The binding site on the bacterial addiction module toxin RelE poses a problem of mixed chemistry. Its strands offer greasy side chains and exposed backbone groups, with lysines and arginines close by, so a binder has to cover nonpolar surface while compensating the polar groups it strips of water.

The target sequence was: MNFRETKEFENDFKKLNKKFRSLPEDLERLKKLLTKEPLGVGKHFAVLHNSPSLSIVKARLACKYLKNSTSSLRVIYAYHEETKEIELIEFIELYFKSSKAREDFARLQEYLKAHKS

The starting design, a helical minibinder of 64 residues, was: NIKRELEAILRALIEIAKEYGLSPSVVVLYFLRFLKRYGTEEEYRTFQRLFQKFLEEKRKREDD

This is the structural model for those sequences.
């Protein structure tokens, strides 16, 4: 399993990591899970978009410091399975749900447009 | 007809996923992937359209 991060995700991560110091560990834990289950497991994963070449998934990211509420961090990622020999997960967005209600639809649409062909 | 049968399967998969504490959209996607590998082209394409409609409706009503 290959993992990539968009520039926008890297910016999201950098900003949120200042507040949520466990984010590097939390993300590594998610990557280990996604290596075995690229679409995730259980109720904390949802498909936002599917095409023959990729799926967009929204996941709740477990964070050590957010124990008092349902998981408040969200990760949006693309799972590319067009070629069975090389699987790729690309992280698109990371956000804190208290800061915004849902993912950036425009960013997602731009991503899908760039990977349509 | 094949569309009505696939619609019934979609509804059943959603209900089963909810009963077992699973993600309906992920469970339904696994069935779509099964059809891609083992089903007819008509079954796959028909279910793919139903799934897209389900995802659009889910997006309009919920944010989880």
């Amino acid at each position: 399993m290959n993992f990539r991060e968009t520039k926008e995700f890297e910016n999201d991560f950098k900003k949120l990591n200042k507040k949520f110091r466990s984010l590097p560990e939390d993300l590594e834990r998610l990557k280990k899970l996604l290596t075995k289950e690229p679409l995730g497991v259980g109720k904390h994963f949802a498909v936002l978009h599917n095409s023959p070449s990729l799926s967009i998934v929204k996941a709740r990211l477990a964070c050590k410091y957010l124990k008092n509420s349902t998981s408040s961090l969200r990760v949006i990622y693309a799972y590319h399975e067009e070629t069975k020999e090389i699987e790729l997960i690309e992280f698109i967005e990371l956000y804190f749900k208290s800061s915004k209600a849902r993912e950036d639809f425009a960013r997602l649409q731009e991503y899908l447009k760039a990977h349509k062909s | 007809n094949i569309k009505r049968e696939l619609e019934a399967i979609l509804r059943a998969l959603i209900e089963i996923a909810k009963e077992y504490g699973l993600s309906p959209s992920v469970v339904v996607l696994y069935f779509l992937r099964f059809l891609k590998r083992y089903g007819t082209e008509e079954e796959y394409r028909t279910f793919q359209r139903l799934f897209q409609k389900f995802l659009e409706e889910k997006r309009k009503r919920e944010d989880d």

All structures and outcomes here came from computation, not from experiment. Every mutation was made in the binder, and each mutant was compared with its parent, the best design up to that point.

## Mutant 1: position 30

Y30→H was predicted to favor complex formation. In the binder's second helix, the tyrosine had hydrogen-bonded to target E37, whereas histidine only grazed target L39. Elsewhere, binder G21 gained a backbone hydrogen bond with target K43, and binder D64 lost one to target R60. These exchanges did not obviously explain the improvement. The mutant became the parent.

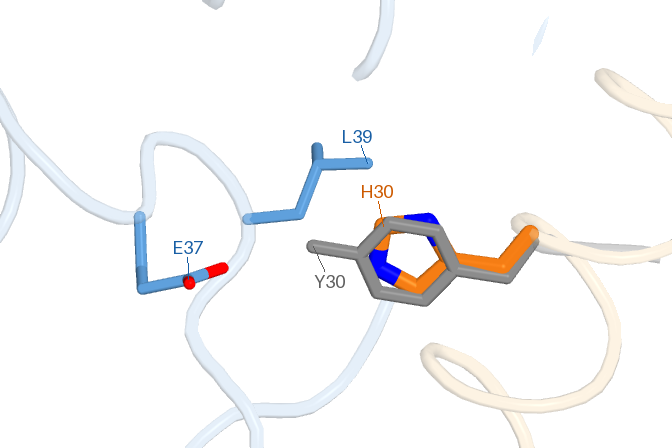
Y30→H beside target E37 and L39, with the old side chain in gray, the new one in orange and target residues in blue. In every panel, a dashed line is a polar contact in that particular model; the text follows the consensus of the predictions, so the two can differ.

## Mutant 2: positions 20, 32 and 64

For Y20→E + L32→N + D64→W, the computed call was better. Binder position 20 stayed off the interface, and position 32 remained at the fringe of target N50. The terminal aspartate had lacked a stable partner, but tryptophan lay against target H44, F45, A46, K58, A59 and R60, its backbone hydrogen-bonding to K58 and R74.

Binder Q48, R59 and D63 also gained polar links to target N50, R102 and K97, respectively. Anchoring the tail may have helped, although no mutation could be credited individually. All three were carried forward.

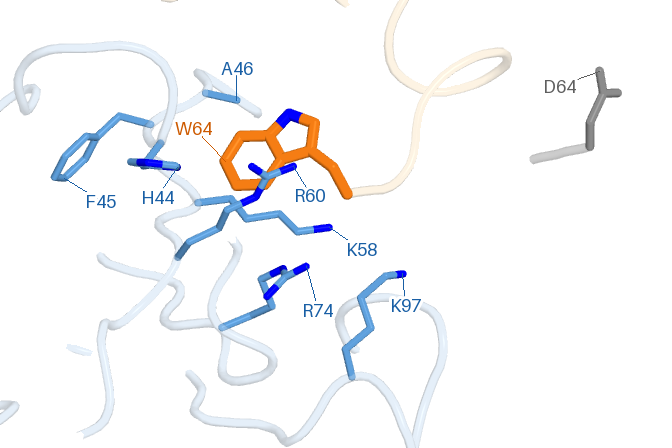
D64→W, with the old binder overlaid on the new pose, among target H44, F45, A46, K58, R60, R74 and K97.

## Mutant 3: positions 23, 26 and 59

With S23→E + V26→Y + R59→Q, the binder was expected to grip far more loosely than the parent. Binder S23 had hydrogen-bonded to the backbone of target G42 and F45, while glutamate merely rested on target A46. Tyrosine traded valine's contact with target F45 for G40 and V41, and glutamine added contacts with target E103 and F105. Losing serine's close backbone pairing was a plausible cost, though it was not tested alone. The parent was kept.

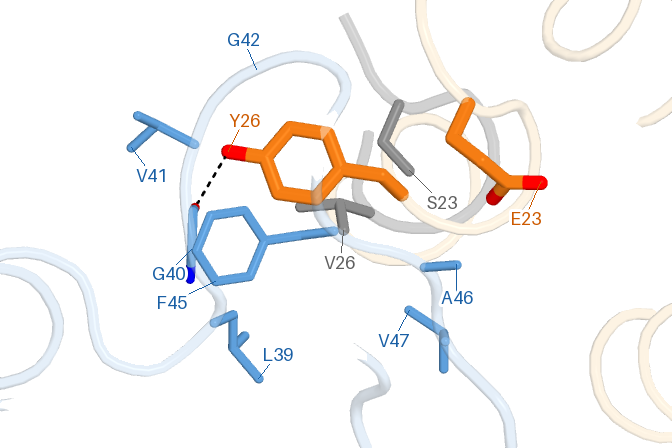
V26→Y and S23→E near target G40, V41, G42, F45 and A46.

## Mutant 4: position 52

The predicted effect of Q52→N was neutral for binding. Asparagine, one methylene shorter, lost glutamine's hydrogen bond to the backbone of target N50, while binder F51 gained contact with target V47. Either the bond was worth little or the new packing offset it. Glutamine stayed.

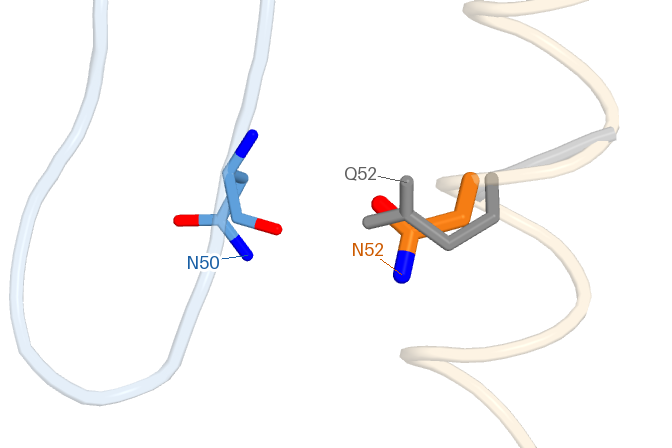
Q52→N beside target N50.

## Mutant 5: positions 26, 37 and 59

V26→M + R37→K + R59→Q likely disfavored complex formation, as modelled. Methionine extended valine's contact with target F45 to L39, A46 and V47, position 37 had no lasting partner, and glutamine again reached target E103 and F105. However, binder S23 lost its backbone bond with target G42, and binder D63 came off target R102. Added contacts in one place may have cost a good fit in another. None of the mutations was kept.

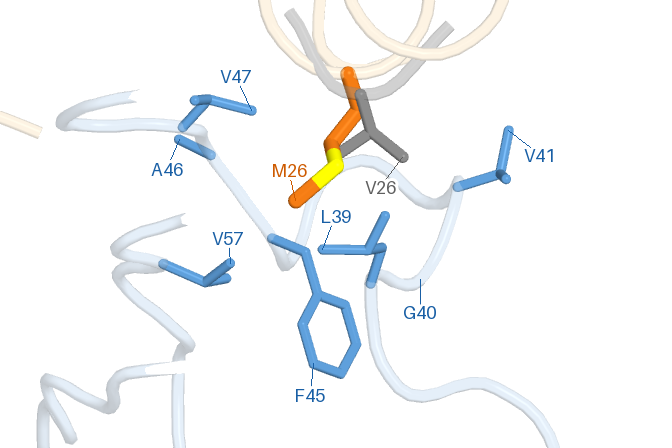
V26→M among target L39, G40, V41, F45, A46, V47 and V57.

## Mutant 6: positions 30, 55 and 59

The prediction for H30→F + L55→G + R59→K was far worse. The complex could not be modelled reliably, so there were no new contacts to interpret. In the parent, binder L55 had covered target V47 and H49. Glycine removes such packing and tends to destabilize helices, which made it a suspect, but the other mutations could also have been responsible. The parent stood.

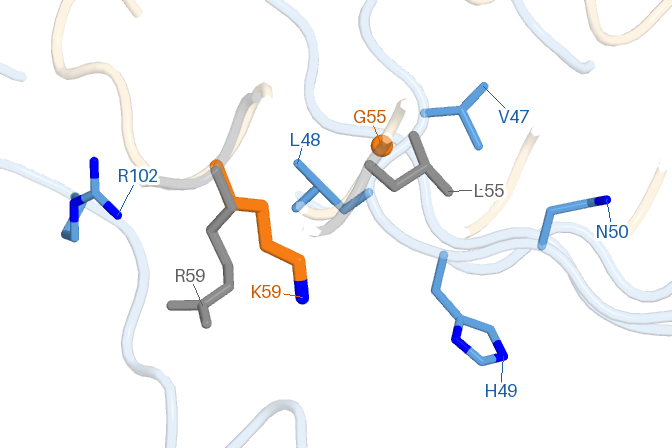
R59→K and L55→G with target V47, L48, H49, N50 and R102.

## Mutant 7: position 64

Once W64→M was made, the binder was predicted to hold the target more loosely than the parent did. Methionine kept none of tryptophan's stable contacts. Binder S23, R59 and D63 also lost their bonds to target G42, R102 and K97, although D63 found a salt bridge with R102. A flexible nonpolar chain apparently could not stand in for the broad indole ring, and tryptophan was retained.

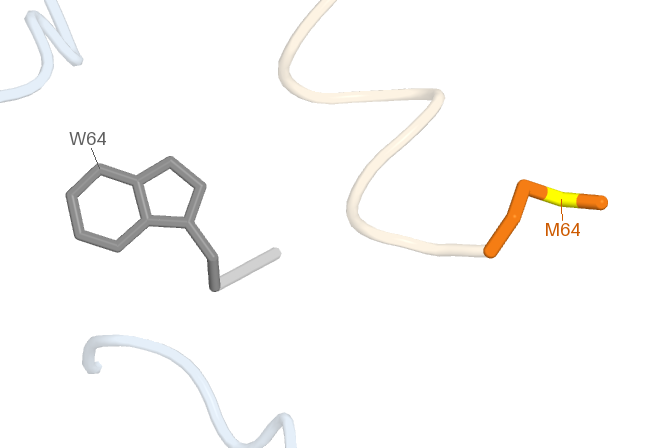
W64→M, with the old binder overlaid on the new pose.

## Mutant 8: position 59

R59→L had an unfavorable computed effect on binding. Leucine preserved the backbone hydrogen bond to target R102 and leaned on target L48, and binder R61 also bonded to R102. Meanwhile, binder W64 lost its backbone bond to target K58. Arginine may therefore have helped position the tail, and it remained in the parent.

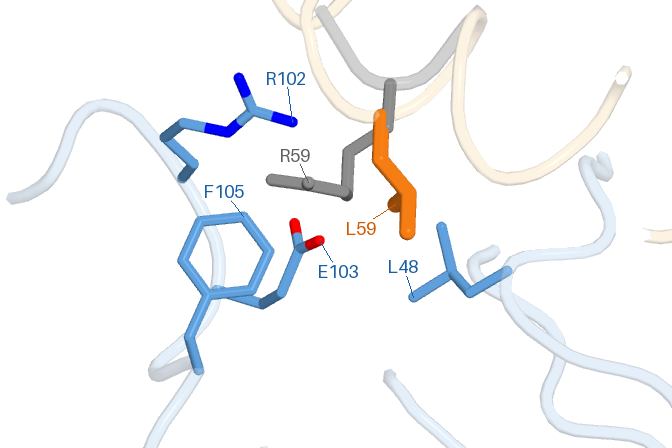
R59→L near target L48, R102, E103 and F105.

## Mutant 9: position 37

R37→K was predicted to leave complex formation essentially unaffected. Neither side chain engaged the target steadily, and the positive charge was conserved. The mutation was not adopted, but it suggested that mutant 5 had suffered from its changes at binder position 26, position 59 or both.

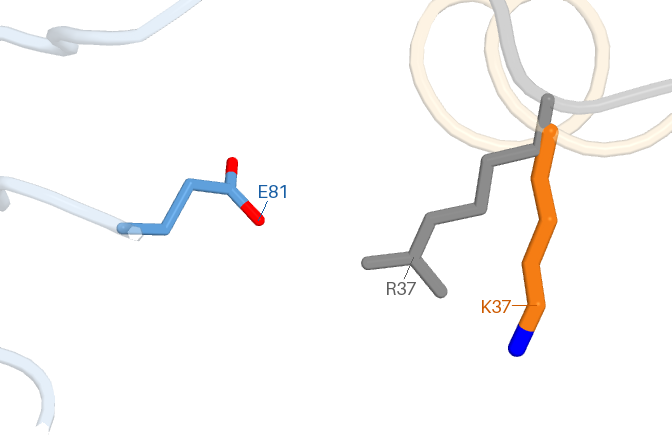
R37→K with target E81.

## Mutant 10: positions 29, 59 and 63

For L29→H + R59→H + D63→E, the computed verdict was much worse. Binder L29 had nestled against target L39, V47 and N50. Histidine there kept L39 and hydrogen-bonded to target N50, S55 and E81, but gave up V47. Binder H59 added a bond to target R102, while E63 lost aspartate's salt bridge with target K97.

Binder R33 also slipped off target L39, and binder W64 lost its bond to target K58. The new hydrogen bonds may not have repaid the lost packing and the cost of shedding water, though the blame could not be divided. The mutant was dropped.

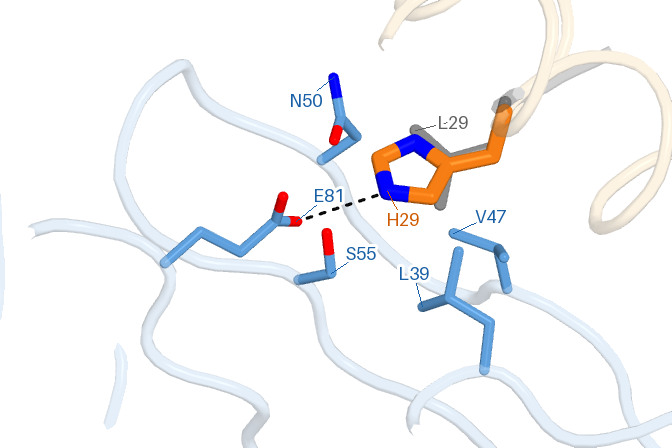
L29→H among target L39, V47, N50, S55 and E81.

## Mutant 11: position 30

With H30→F alone, the expected grip was far looser than the parent's. Phenylalanine pressed against target L39, which histidine had only brushed, but binder R33 lost its own contact with L39 and binder Q48 its bond to target N50. The nonpolar ring may have displaced a useful neighbor. This mutation might also have accounted for much of the decline in mutant 6. Histidine stayed.

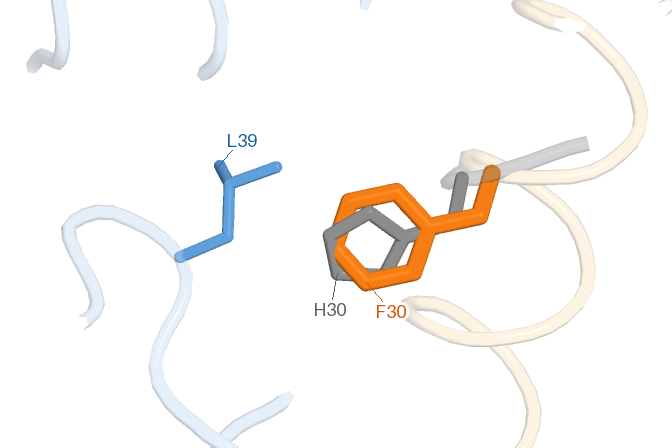
H30→F beside target L39.

## Mutant 12: position 48

The modelled effect of Q48→R on binding was neutral. Like glutamine, arginine hydrogen-bonded to target N50, and it also reached that residue's backbone and lay along target S51 and P52. Binder G21 regained its backbone bond with target K43. The extra contacts brought no clear benefit, perhaps because water satisfies such polar groups about as well. The parent was unchanged.

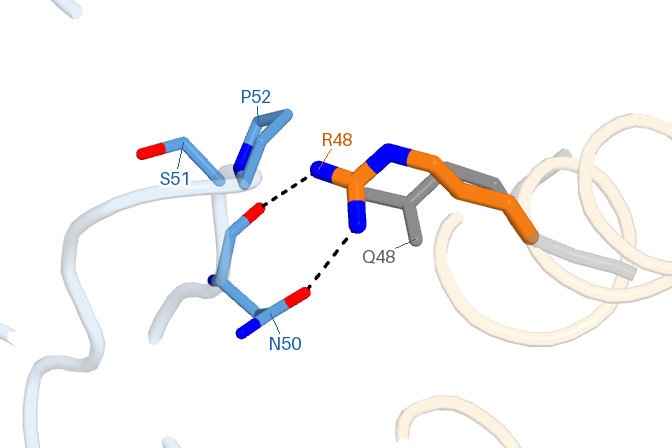
Q48→R near target N50, S51 and P52.

## Mutant 13: positions 33, 48 and 64

R33→M + Q48→N + W64→D likely left complex formation about the same, according to the prediction. Methionine kept arginine's contact with target L39 without the salt bridge to target E81, and asparagine lost the hydrogen bond to target N50. Aspartate replaced tryptophan's packing with salt bridges to target R74 and K97, as binder D63 let go of target K97 and R102. Gains and losses may have cancelled, or each may have been small. Nothing was carried forward.

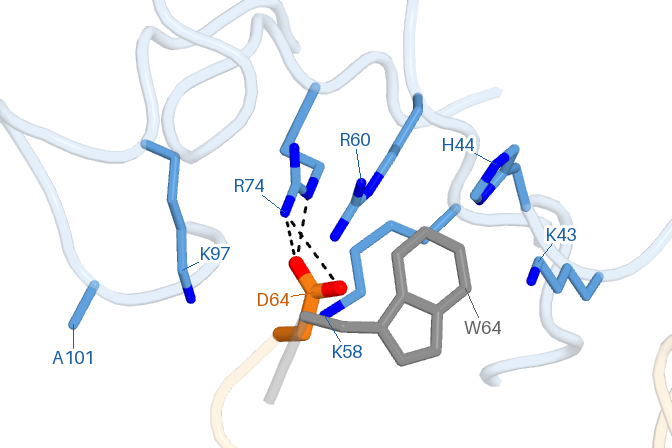
W64→D among target K43, H44, K58, R60, R74, K97 and A101.

## Mutant 14: positions 5 and 48

For E5→F + Q48→N, the predicted call was better. Binder position 5, in the first helix, had no persistent target contact before or after. At position 48, the hydrogen bond to target N50 gave way to a glancing touch. The contacts did not explain the gain, and neither mutation was tested alone. Both entered the parent.

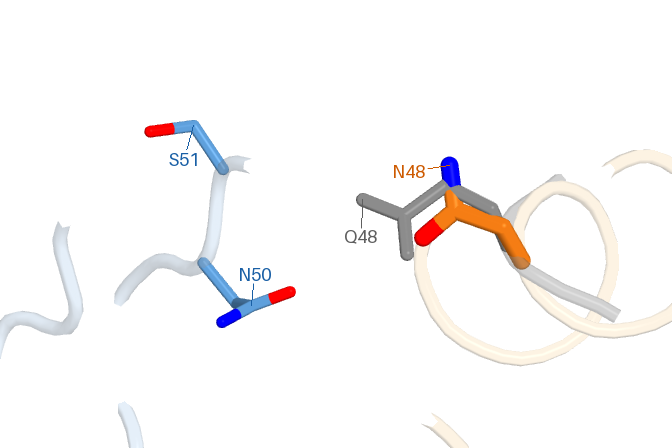
Q48→N beside target N50 and S51.

## Mutant 15: position 64

After W64→D, the binder was expected to grip about as tightly as its new parent. Aspartate gave up contact with target H44, F45, A46 and A59, but formed salt bridges with target K58, R74 and K97, while binder D63 lost its bridge to K97. Charge pairing seemed to serve this basic patch about as well as aromatic packing, which cautioned against crediting tryptophan alone for mutant 2. The parent kept W64.

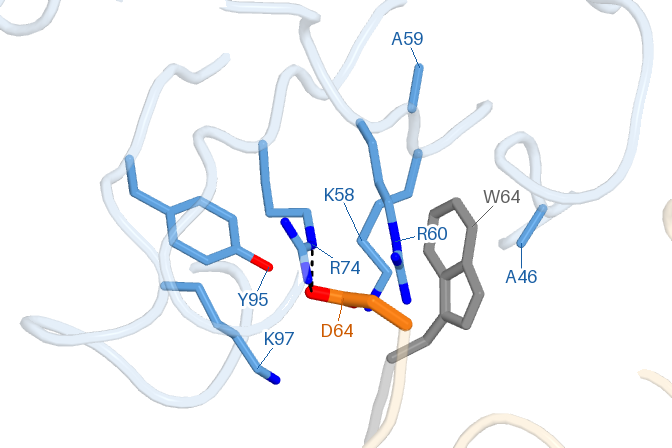
W64→D with target A46, K58, A59, R60, R74, Y95 and K97.

## Mutant 16: position 19

The computed effect of E19→R was neutral for binding. Neither residue made a lasting contact from the binder's first helix, which probably explained why reversing the charge was tolerated. The salt bridge between binder D63 and target K97 disappeared without evident cost. The mutation was not kept.

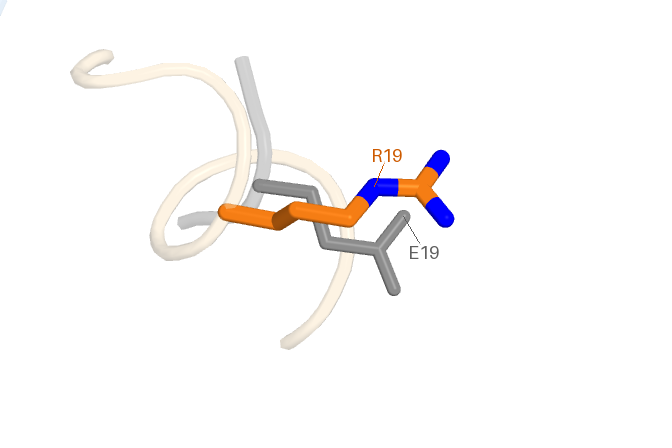
E19→R, with no target residue near enough to be drawn.

## Mutant 17: positions 46, 52 and 64

T46→I + Q52→N + W64→D was predicted to disfavor complex formation. Binder position 46 stayed off the target. N52 hydrogen-bonded to target N50 in place of glutamine's bond to its backbone, and D64 bridged only to target R74. Binder N48 gained a bond to N50, but binder S23, L29 and D63 lost contacts with target G42, N50 and K97, respectively.

Q52→N and W64→D had each been neutral alone, the former in an earlier parent, so the isoleucine or the combination may have been at fault. The parent was retained.

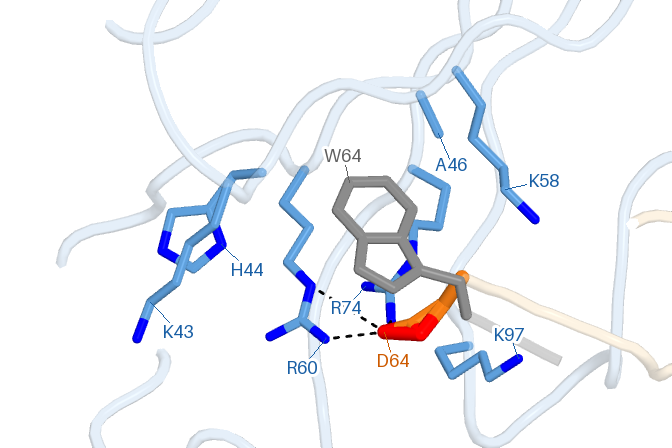
W64→D near target K43, H44, A46, K58, R60, R74 and K97.

## What the predictions favored

The best design was mutant 14, carrying E5→F + Y20→E + Y30→H + L32→N + Q48→N + D64→W. It was predicted to bind far better than the starting design, and its interface was modelled with confidence.

Its sequence was: NIKRFLEAILRALIEIAKEEGLSPSVVVLHFNRFLKRYGTEEEYRTFNRLFQKFLEEKRKREDW

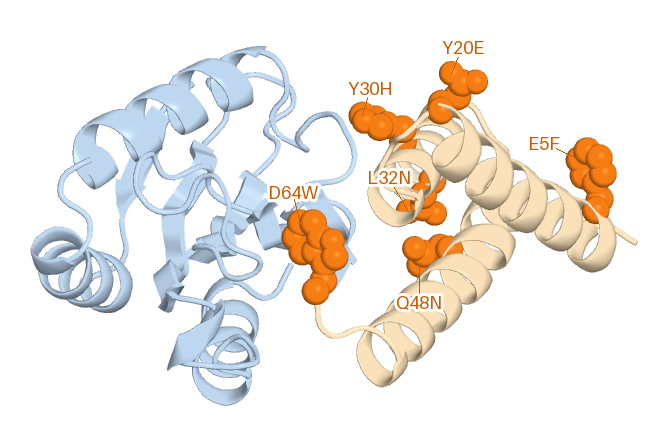
The whole final complex, with the target in pale blue, the binder in pale orange and side chains that differ from the start as orange spheres.

The predictions favored a binder that paired small polar residues with the target's backbone and laid aliphatic ones over its nonpolar surface. Binder S23 and S25 bonded to the backbone around target G42, F45 and V47, while binder V26, L29 and L55 covered target L39, F45, V47 and H49. Binder R33, K36, F51 and Q52 extended the interface to target E81, P52 and N50. Much of this core was changed only in combinations or not at all, so its individual requirements remained inferences.

Single mutations gave firmer guidance. They favored histidine over tyrosine or phenylalanine at binder position 30, arginine over leucine at 59, and either tryptophan or aspartate at 64, facing the target's basic patch. Positions 19, 37, 48 and 52 tolerated the single changes tried. The predictions argued against phenylalanine at 30 and methionine at 64 and, more tentatively, against larger residues at 23 and 26, a polar ring at 29 and glycine at 55.